Side-chain changes in a minibinder against an FHA domain-containing protein

The starting design is a 94-residue minibinder that rests mainly on its first helix, with support from the second. Its target is an FHA domain-containing protein from Pseudomonadota. All structures and binding outcomes described here come from computation, not measurement.

Target sequence: MASLSQLVDSVVVTTFEVDKPEVRVGRRADNDIRIDEISVSGHHALIECVANAYLEGTVDYYITDRSSTNGTFVNDLRISDRQRLNSGDRVRIGWNEFRFVDEDESAMEKTAYILD

Starting design: NDDDEEEIEEILQFVREMIQTLKDEKRDLIDEILILQKLLSKEGPSPEVAPIIIAMKIVLQIMRAIIRALLPILEEIEEELEEEIFRRREEEEQ

This is the structural model for those sequences.
Amino acid sequence: MASLSQLVDSVVVTTFEVDKPEVRVGRRADNDIRIDEISVSGHHALIECVANAYLEGTVDYYITDRSSTNGTFVNDLRISDRQRLNSGDRVRIGWNEFRFVDEDESAMEKTAYILD
Amino acid sequence: NDDDEEEIEEILQFVREMIQTLKDEKRDLIDEILILQKLLSKEGPSPEVAPIIIAMKIVLQIMRAIIRALLPILEEIEEELEEEIFRRREEEEQ
Repeated sequence: MASLSQLVDSVVVTTFEVDKPEVRVGRRADNDIRIDEISVSGHHALIECVANAYLEGTVDYYITDRSSTNGTFVNDLRISDRQRLNSGDRVRIGWNEFRFVDEDESAMEKTAYILD
Repeated sequence: NDDDEEEIEEILQFVREMIQTLKDEKRDLIDEILILQKLLSKEGPSPEVAPIIIAMKIVLQIMRAIIRALLPILEEIEEELEEEIFRRREEEEQ
């Protein structure tokens, strides 16, 4: 399961589930994650959930900027192409900050470490 | 001066890019390790092939460990650069 948690002064104020193959992010009401704030474009970004071809039950997450006015940033880097989202990544959409969490990634990392 | 701050900002950008690249590579390594373990499980590969897969997995584990050690170091450098930029901007406001 994955989520995008909105942060204000490093405190989580809202959490959105990332539970569809495509999760649309923007100011307009037809987005799956609506951020009703002036710095956010109507159709700002897209999060994709892609099933891993080799590891059954594993989902990979990507984010793309949809030609937004103020940009989409991952870990303070403005993205220009499709960018992979890893658990713990900071995502900024306009002036709005989020933390991306992929609960399965932590479990996968523990399993890989044990199999040393 | 302004040129020095701009150079620090460029270095910060480069460090951020390195951190992101290593995070993406670490995730790829985790996936590859798990794929190799699935190939070894159940009846597994032949006696001739199994040692090769085990050796590949060991190499990937070493690479993952190196990345896990490097990331905190780079993240501390990122933070120090951010603090230096902040200090310079405060001095300019006085």

On the binder's first helix, R16, Q20 and D24 meet a target loop region that includes N75, D76, L77 and N86. Binder R27 forms salt bridges with target D60, D102 and E105, while D28 and D31 pair with target R84. Further along, binder I30, L34 and I35 cover a largely nonpolar surface formed by target Y54, L55, M108 and A112. From the second helix, Q61 and R64 reach the target's C-terminal residues. Each design below is built on, and compared with, the best design so far.

The first design combines K57W and Q61Y and is expected to reduce affinity. Binder Q61 had hydrogen-bonded to target D116 and the backbone of A112, while K57 only grazed L115. The variant has no reliable predicted placement. Two bulky rings may be hard to fit here, but their effects cannot be separated.

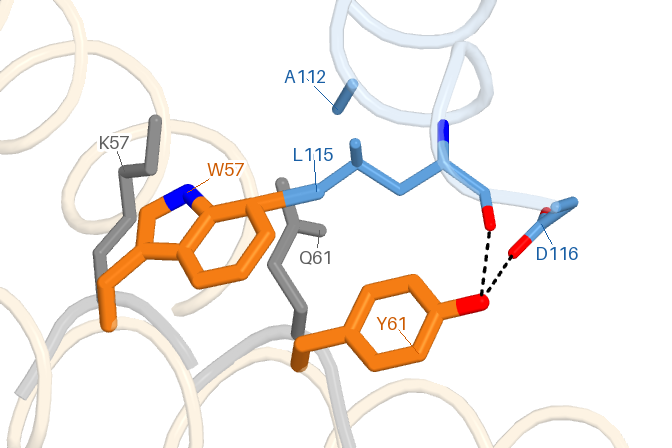
Q61Y and K57W near target A112, L115 and D116, with old side chains in gray, new ones in orange and target residues in blue. Here and below, any dashes link polar atoms that lie close in one sampled model; the text goes by what most predictions agree on, which may be fewer bonds.

With I30E and K57Y, affinity is expected to fall sharply, and again the binder cannot be placed with confidence. Binder I30 had rested against target M108 and E109. A glutamate there would plausibly put negative charge beside both a nonpolar side chain and another acid, although the tyrosine may also contribute.

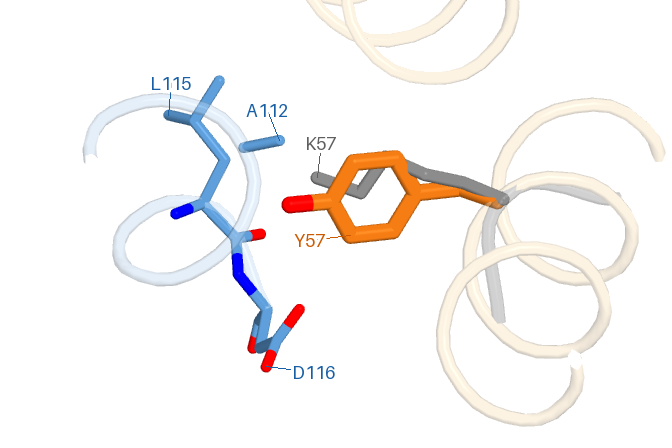
K57Y, overlaid on the earlier design's pose, near target A112, L115 and D116.

D31V together with E83R is expected to enhance affinity. Binder D31 had paired with target R84, but it also lay against L55 and close to the like charge of D60. Valine gives up the salt bridge, keeps the L55 contact and removes the repulsion, apparently a favorable trade. Binder R27 also gains a hydrogen bond to the backbone of target V59. Position 83 has no stable contact in either form. Both changes are carried forward.

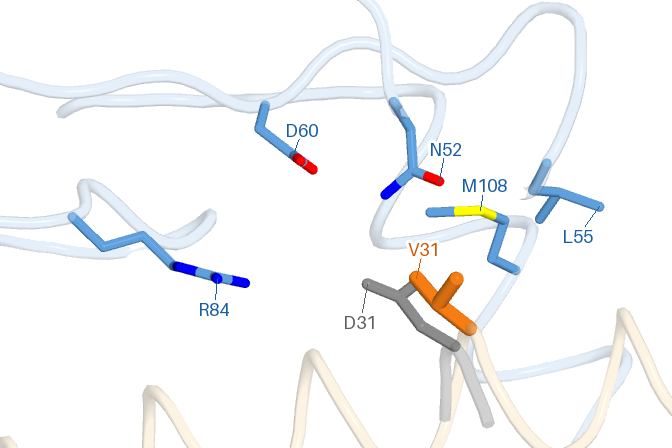
D31V among target N52, L55, D60, R84 and M108.

The pair K23Q and K57L is expected to reduce affinity. Binder K23 had been lightly touching target N75, N86 and D89, whereas glutamine brushes only N86. Leucine at 57 loses the slight contact with target L115. These small differences explain little, though removing two positive charges may be unhelpful against an acidic surface.

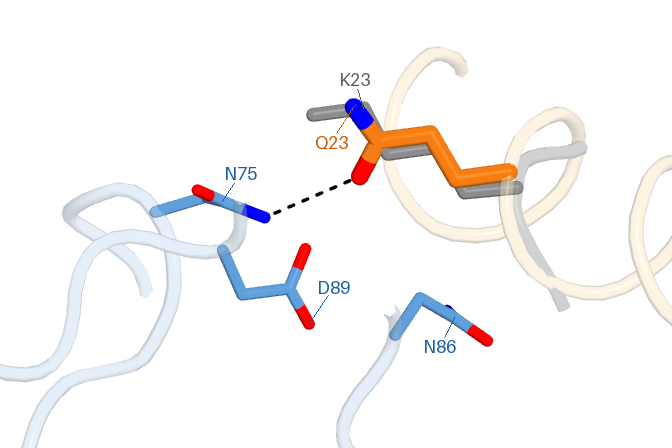
K23Q beside target N75, N86 and D89.

Combining I30L, L34P and Q61M is also expected to lower affinity. Leucine at 30 retains target M108 and E109 and adds E105. However, proline at 34 gives up the packing against target L55, M108 and T111, and methionine at 61 loses the hydrogen bonds to A112 and D116. These losses, along with proline's tendency to disrupt helices, are the likelier causes.

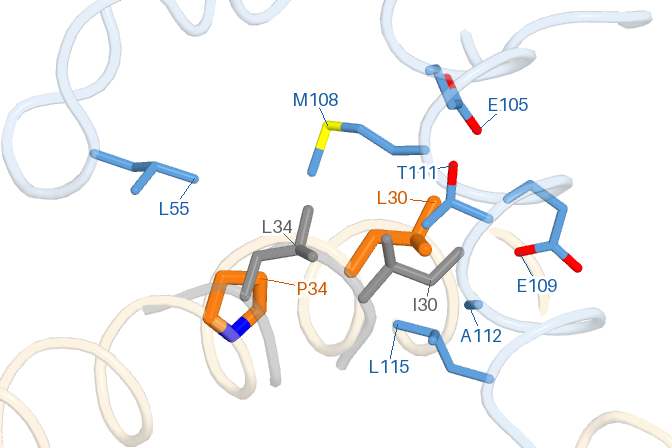
I30L and L34P facing target L55, E105, M108, E109, T111 and A112.

K23L, V31A and L34M together are expected to reduce affinity greatly. Methionine at 34 keeps the leucine's partners and adds target A112, and position 23 remains peripheral. Alanine at 31 hardly reaches target L55, and binder I35 loses its contact with that residue too. Binder R27 also parts from target D102. Poorer coverage of L55 may account for some of the decline.

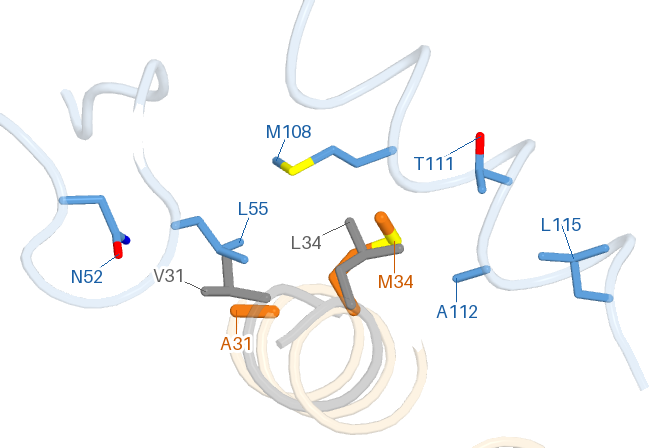
L34M and V31A near target L55, M108, T111 and A112.

A design with D24N and I35V is expected to enhance affinity. Asparagine at 24 keeps the hydrogen bond to target N86 and the contact with R84, though it loses the bond to Q83. Valine at 35 lies against target Y54 and L55 just as isoleucine did. The contacts do not explain the gain, and both changes are kept.

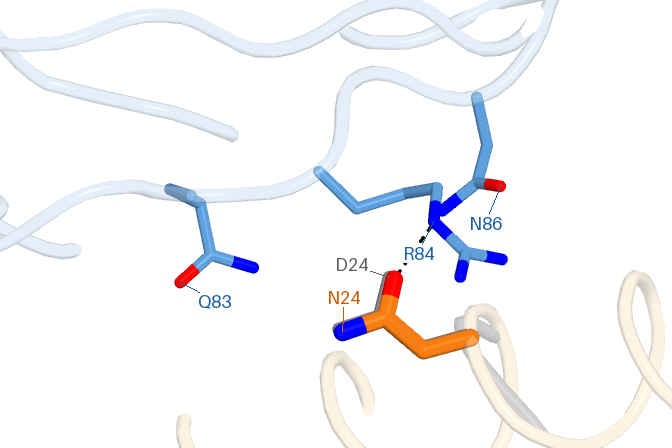
D24N beside target Q83, R84 and N86.

Q13N with E82K is expected to leave affinity about the same. Position 13 only skims target L77 with either side chain. Lysine at 82 removes an acid from the vicinity of target D76 but finds no lasting partner, which suggests that this repulsion costs little. Neither change is kept.

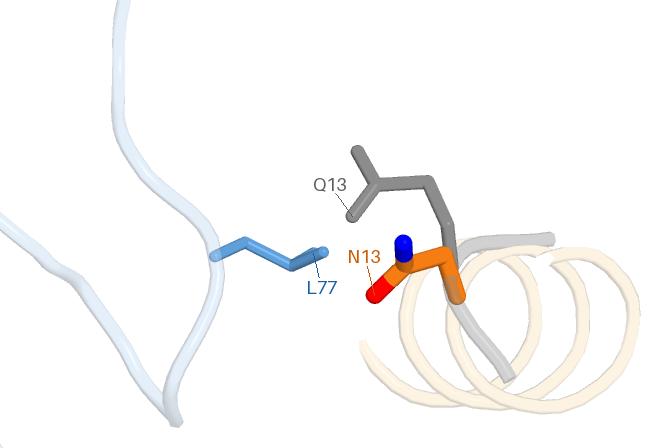
Q13N next to target L77.

For R64Y and E78K, expected affinity is again essentially unchanged. Tyrosine at 64 trades a salt bridge with target D116 for a hydrogen bond to E109 and packing against E109 and Y113. Binder K57 takes up D116, while Q61 loses its hydrogen bond to it. Lysine at 78 swaps a like-charge approach to target D76 for one to R90. Gains and losses seem to cancel, and the best design so far stands.

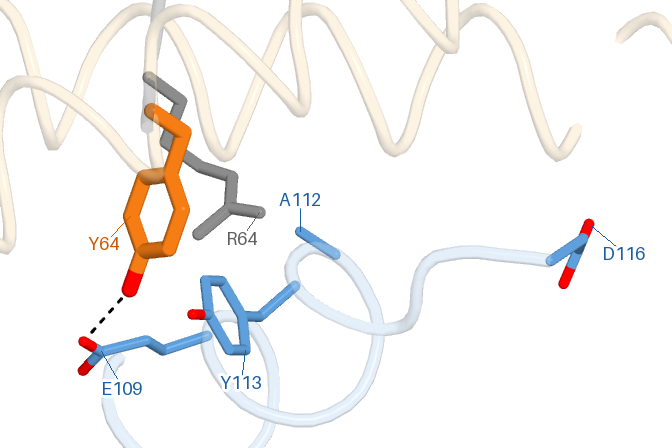
R64Y among target E109, A112, Y113 and D116.

E17T, I30L and M63E are together expected to enhance affinity. Leucine at 30 keeps target M108 and E109 and reaches E105 in place of A112. Binder R27 now also lies against M108, and R64 switches from target D116 to E109, which binder K26 releases. Threonine at 17 loosens the contact with target L77, and position 63 has no consistent partner. A better fit around M108 is plausible, although no change is tested alone. All three are carried forward.

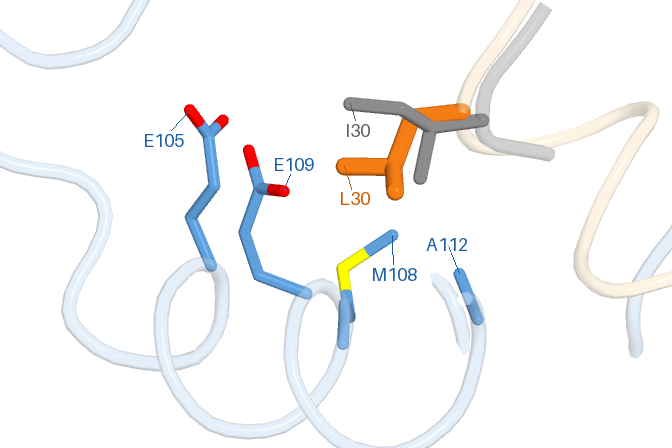
I30L against target E105, M108, E109 and A112.

Affinity is expected to drop with D28Q, L30T and E78V. Glutamine at 28 loses the salt bridge to target R84, and the smaller threonine at 30 retains only M108. Binder R27 also loses its pairing with target D102 and E105. Valine at 78 removes an acid near target D76, but neither this nor new polar contacts elsewhere appears to compensate.

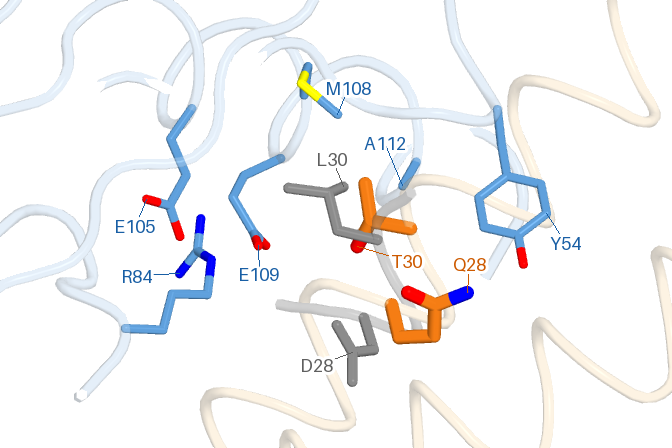
L30T and D28Q near target Y54, R84, E105, M108 and E109.

K23H, R27P and E82S are expected to reduce affinity severely, and no dependable bound arrangement emerges. Binder R27 had engaged target D60, D102, E105, M108 and the backbone of V59. Proline cannot supply that charge or reach and may distort the helix. It is the likeliest cause, since K23 and E82 had only marginal contacts.

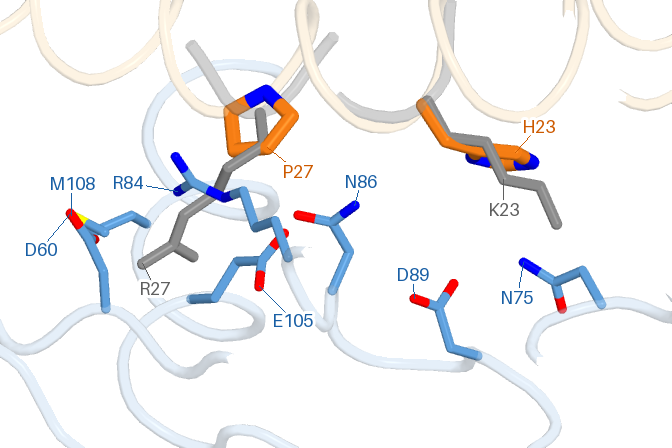
R27P and K23H near target D60, N75, R84, N86, D89, E105 and M108.

Q37V with E82P is expected to reduce affinity. In the best design so far, binder Q37 hydrogen-bonds to target D116. Valine cannot do so and rests against L115 instead. Proline at 82 has no stable target contact but could disturb the second helix, so either change may be responsible.

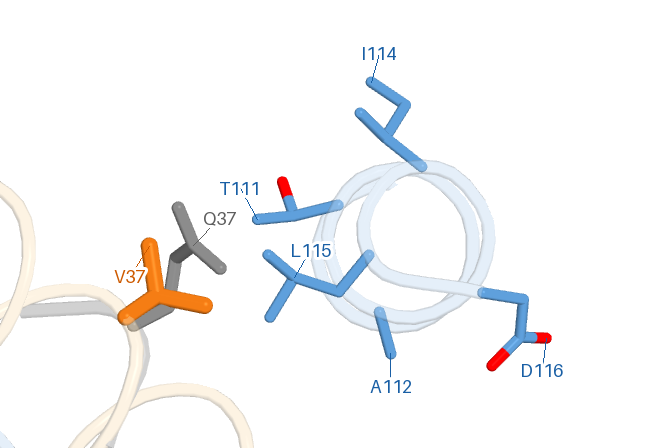
Q37V near target I114, L115 and D116.

A large reduction in affinity is expected from L30A, Q61Y and E82D. Alanine at 30 loses the leucine's packing and only brushes target E109 and A112, while binder R27 comes away from M108. Tyrosine at 61 preserves the hydrogen bond to the target A112 backbone and shifts from Y113 to L115. Aspartate at 82 has no lasting contact. The space left beside M108 offers the simplest explanation.

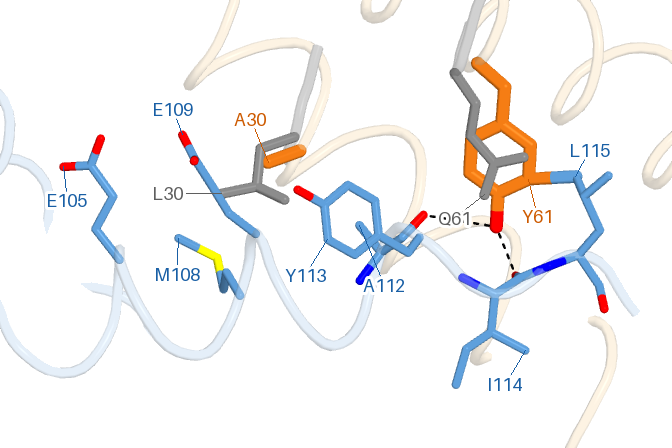
Q61Y and L30A along target E105, M108, E109, A112, Y113 and L115.

The combination of D28I, Q37T and L40N is expected to weaken affinity. Isoleucine at 28 forfeits the salt bridge with target R84, and threonine at 37 loses the hydrogen bond to D116. Asparagine at 40 forms its own bond to D116, which the leucine had scarcely touched, but this seems insufficient to offset the losses.

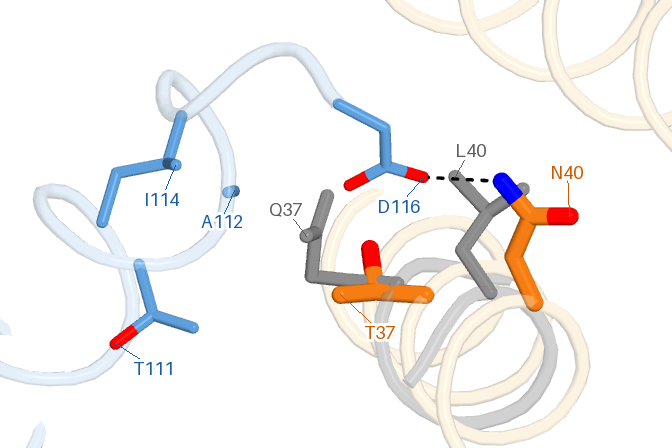
Q37T and L40N near target T111, A112, I114 and D116.

L34M and K57I are expected to lower affinity. Methionine at 34 keeps target L55, M108 and A112 but loses T111. In the best design so far, binder K57 forms a salt bridge with target D116 and a hydrogen bond to the backbone of I114, and isoleucine makes neither. Both the altered packing and the missing amine could matter.

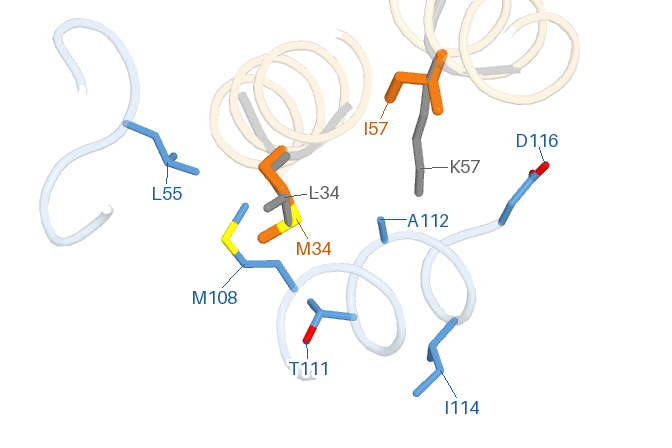
L34M and K57I near target L55, M108, T111, A112, I114 and D116.

With Q20K, V31A and K57A, expected affinity is much reduced. Lysine at 20 loses the hydrogen bond to target N75 and only grazes L77 and Q83. Alanine at 31 again leaves target L55 poorly covered, and alanine at 57 gives up I114 and D116. The interface thus seems to loosen at both ends and in the middle.

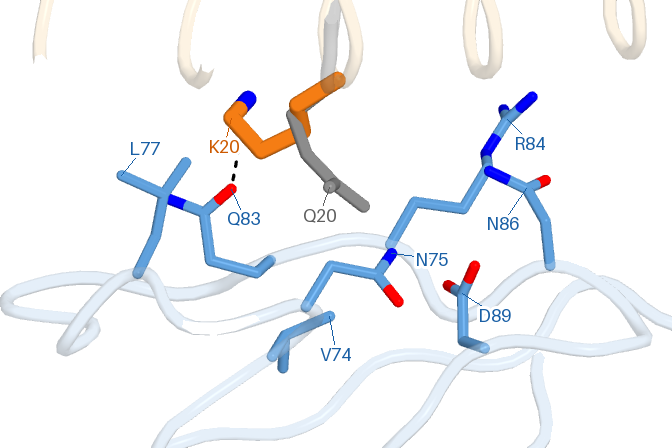
Q20K near target N75, L77, Q83, N86 and D89.

V31P and V35K are expected to reduce affinity sharply, and the binder's position becomes uncertain. Both binder valines had covered target L55, with V35 also meeting Y54. A proline within the helix and a charge against this nonpolar patch could each be disruptive.

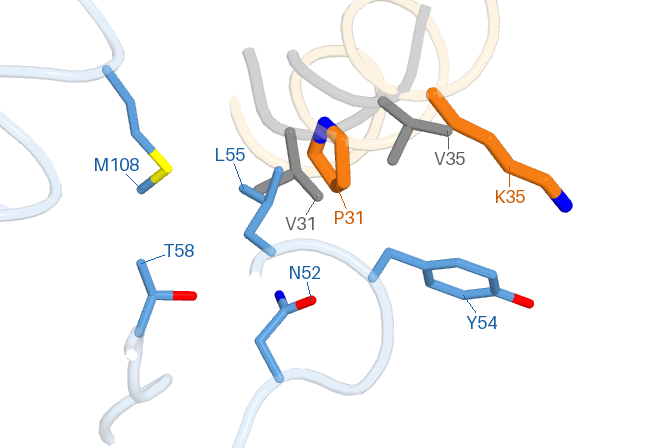
V31P and V35K near target N52, Y54, L55, T58 and M108.

The best design overall carries E17T, D24N, I30L, D31V, I35V, M63E and E83R. It is expected to have much higher affinity than the starting design, and its interface is predicted with confidence.

Final design: NDDDEEEIEEILQFVRTMIQTLKNEKRDLLVEILVLQKLLSKEGPSPEVAPIIIAMKIVLQIERAIIRALLPILEEIEEELEREIFRRREEEEQ

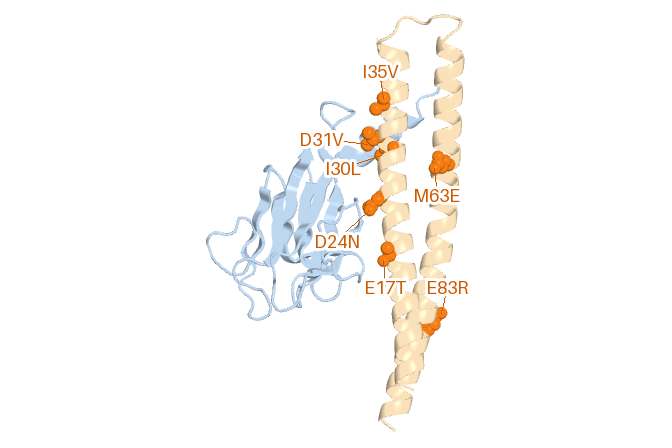
The final complex, with the target in pale blue, the binder in pale orange and side chains that differ from the start as orange spheres.

Because changes were always made in groups, preferences at single positions remain inferences. The predictions favor a nonpolar center on the binder's first helix: leucine at 30 against target M108, valine at 31 against L55, leucine at 34 spanning L55, M108, T111 and A112, and valine at 35 against Y54 and L55. Beside it, they favor arginine at 27 for the target's acidic D60, D102 and E105, and aspartate at 28 for R84.

At the edges, the predictions favor side chains that can hydrogen-bond. Binder Q20 and N24 meet target N75 and N86, while Q37, K57 and Q61 hold D116 and the exposed backbone of I114 and A112. Position 64 appears to accept arginine or tyrosine, and reversing the charge at 78 or 82 brings no evident benefit. The predictions argue against proline in the contacting helices, alanine or charged residues in the nonpolar center, methionine at 34, and nonpolar or aromatic replacements for D28, K57 and Q61.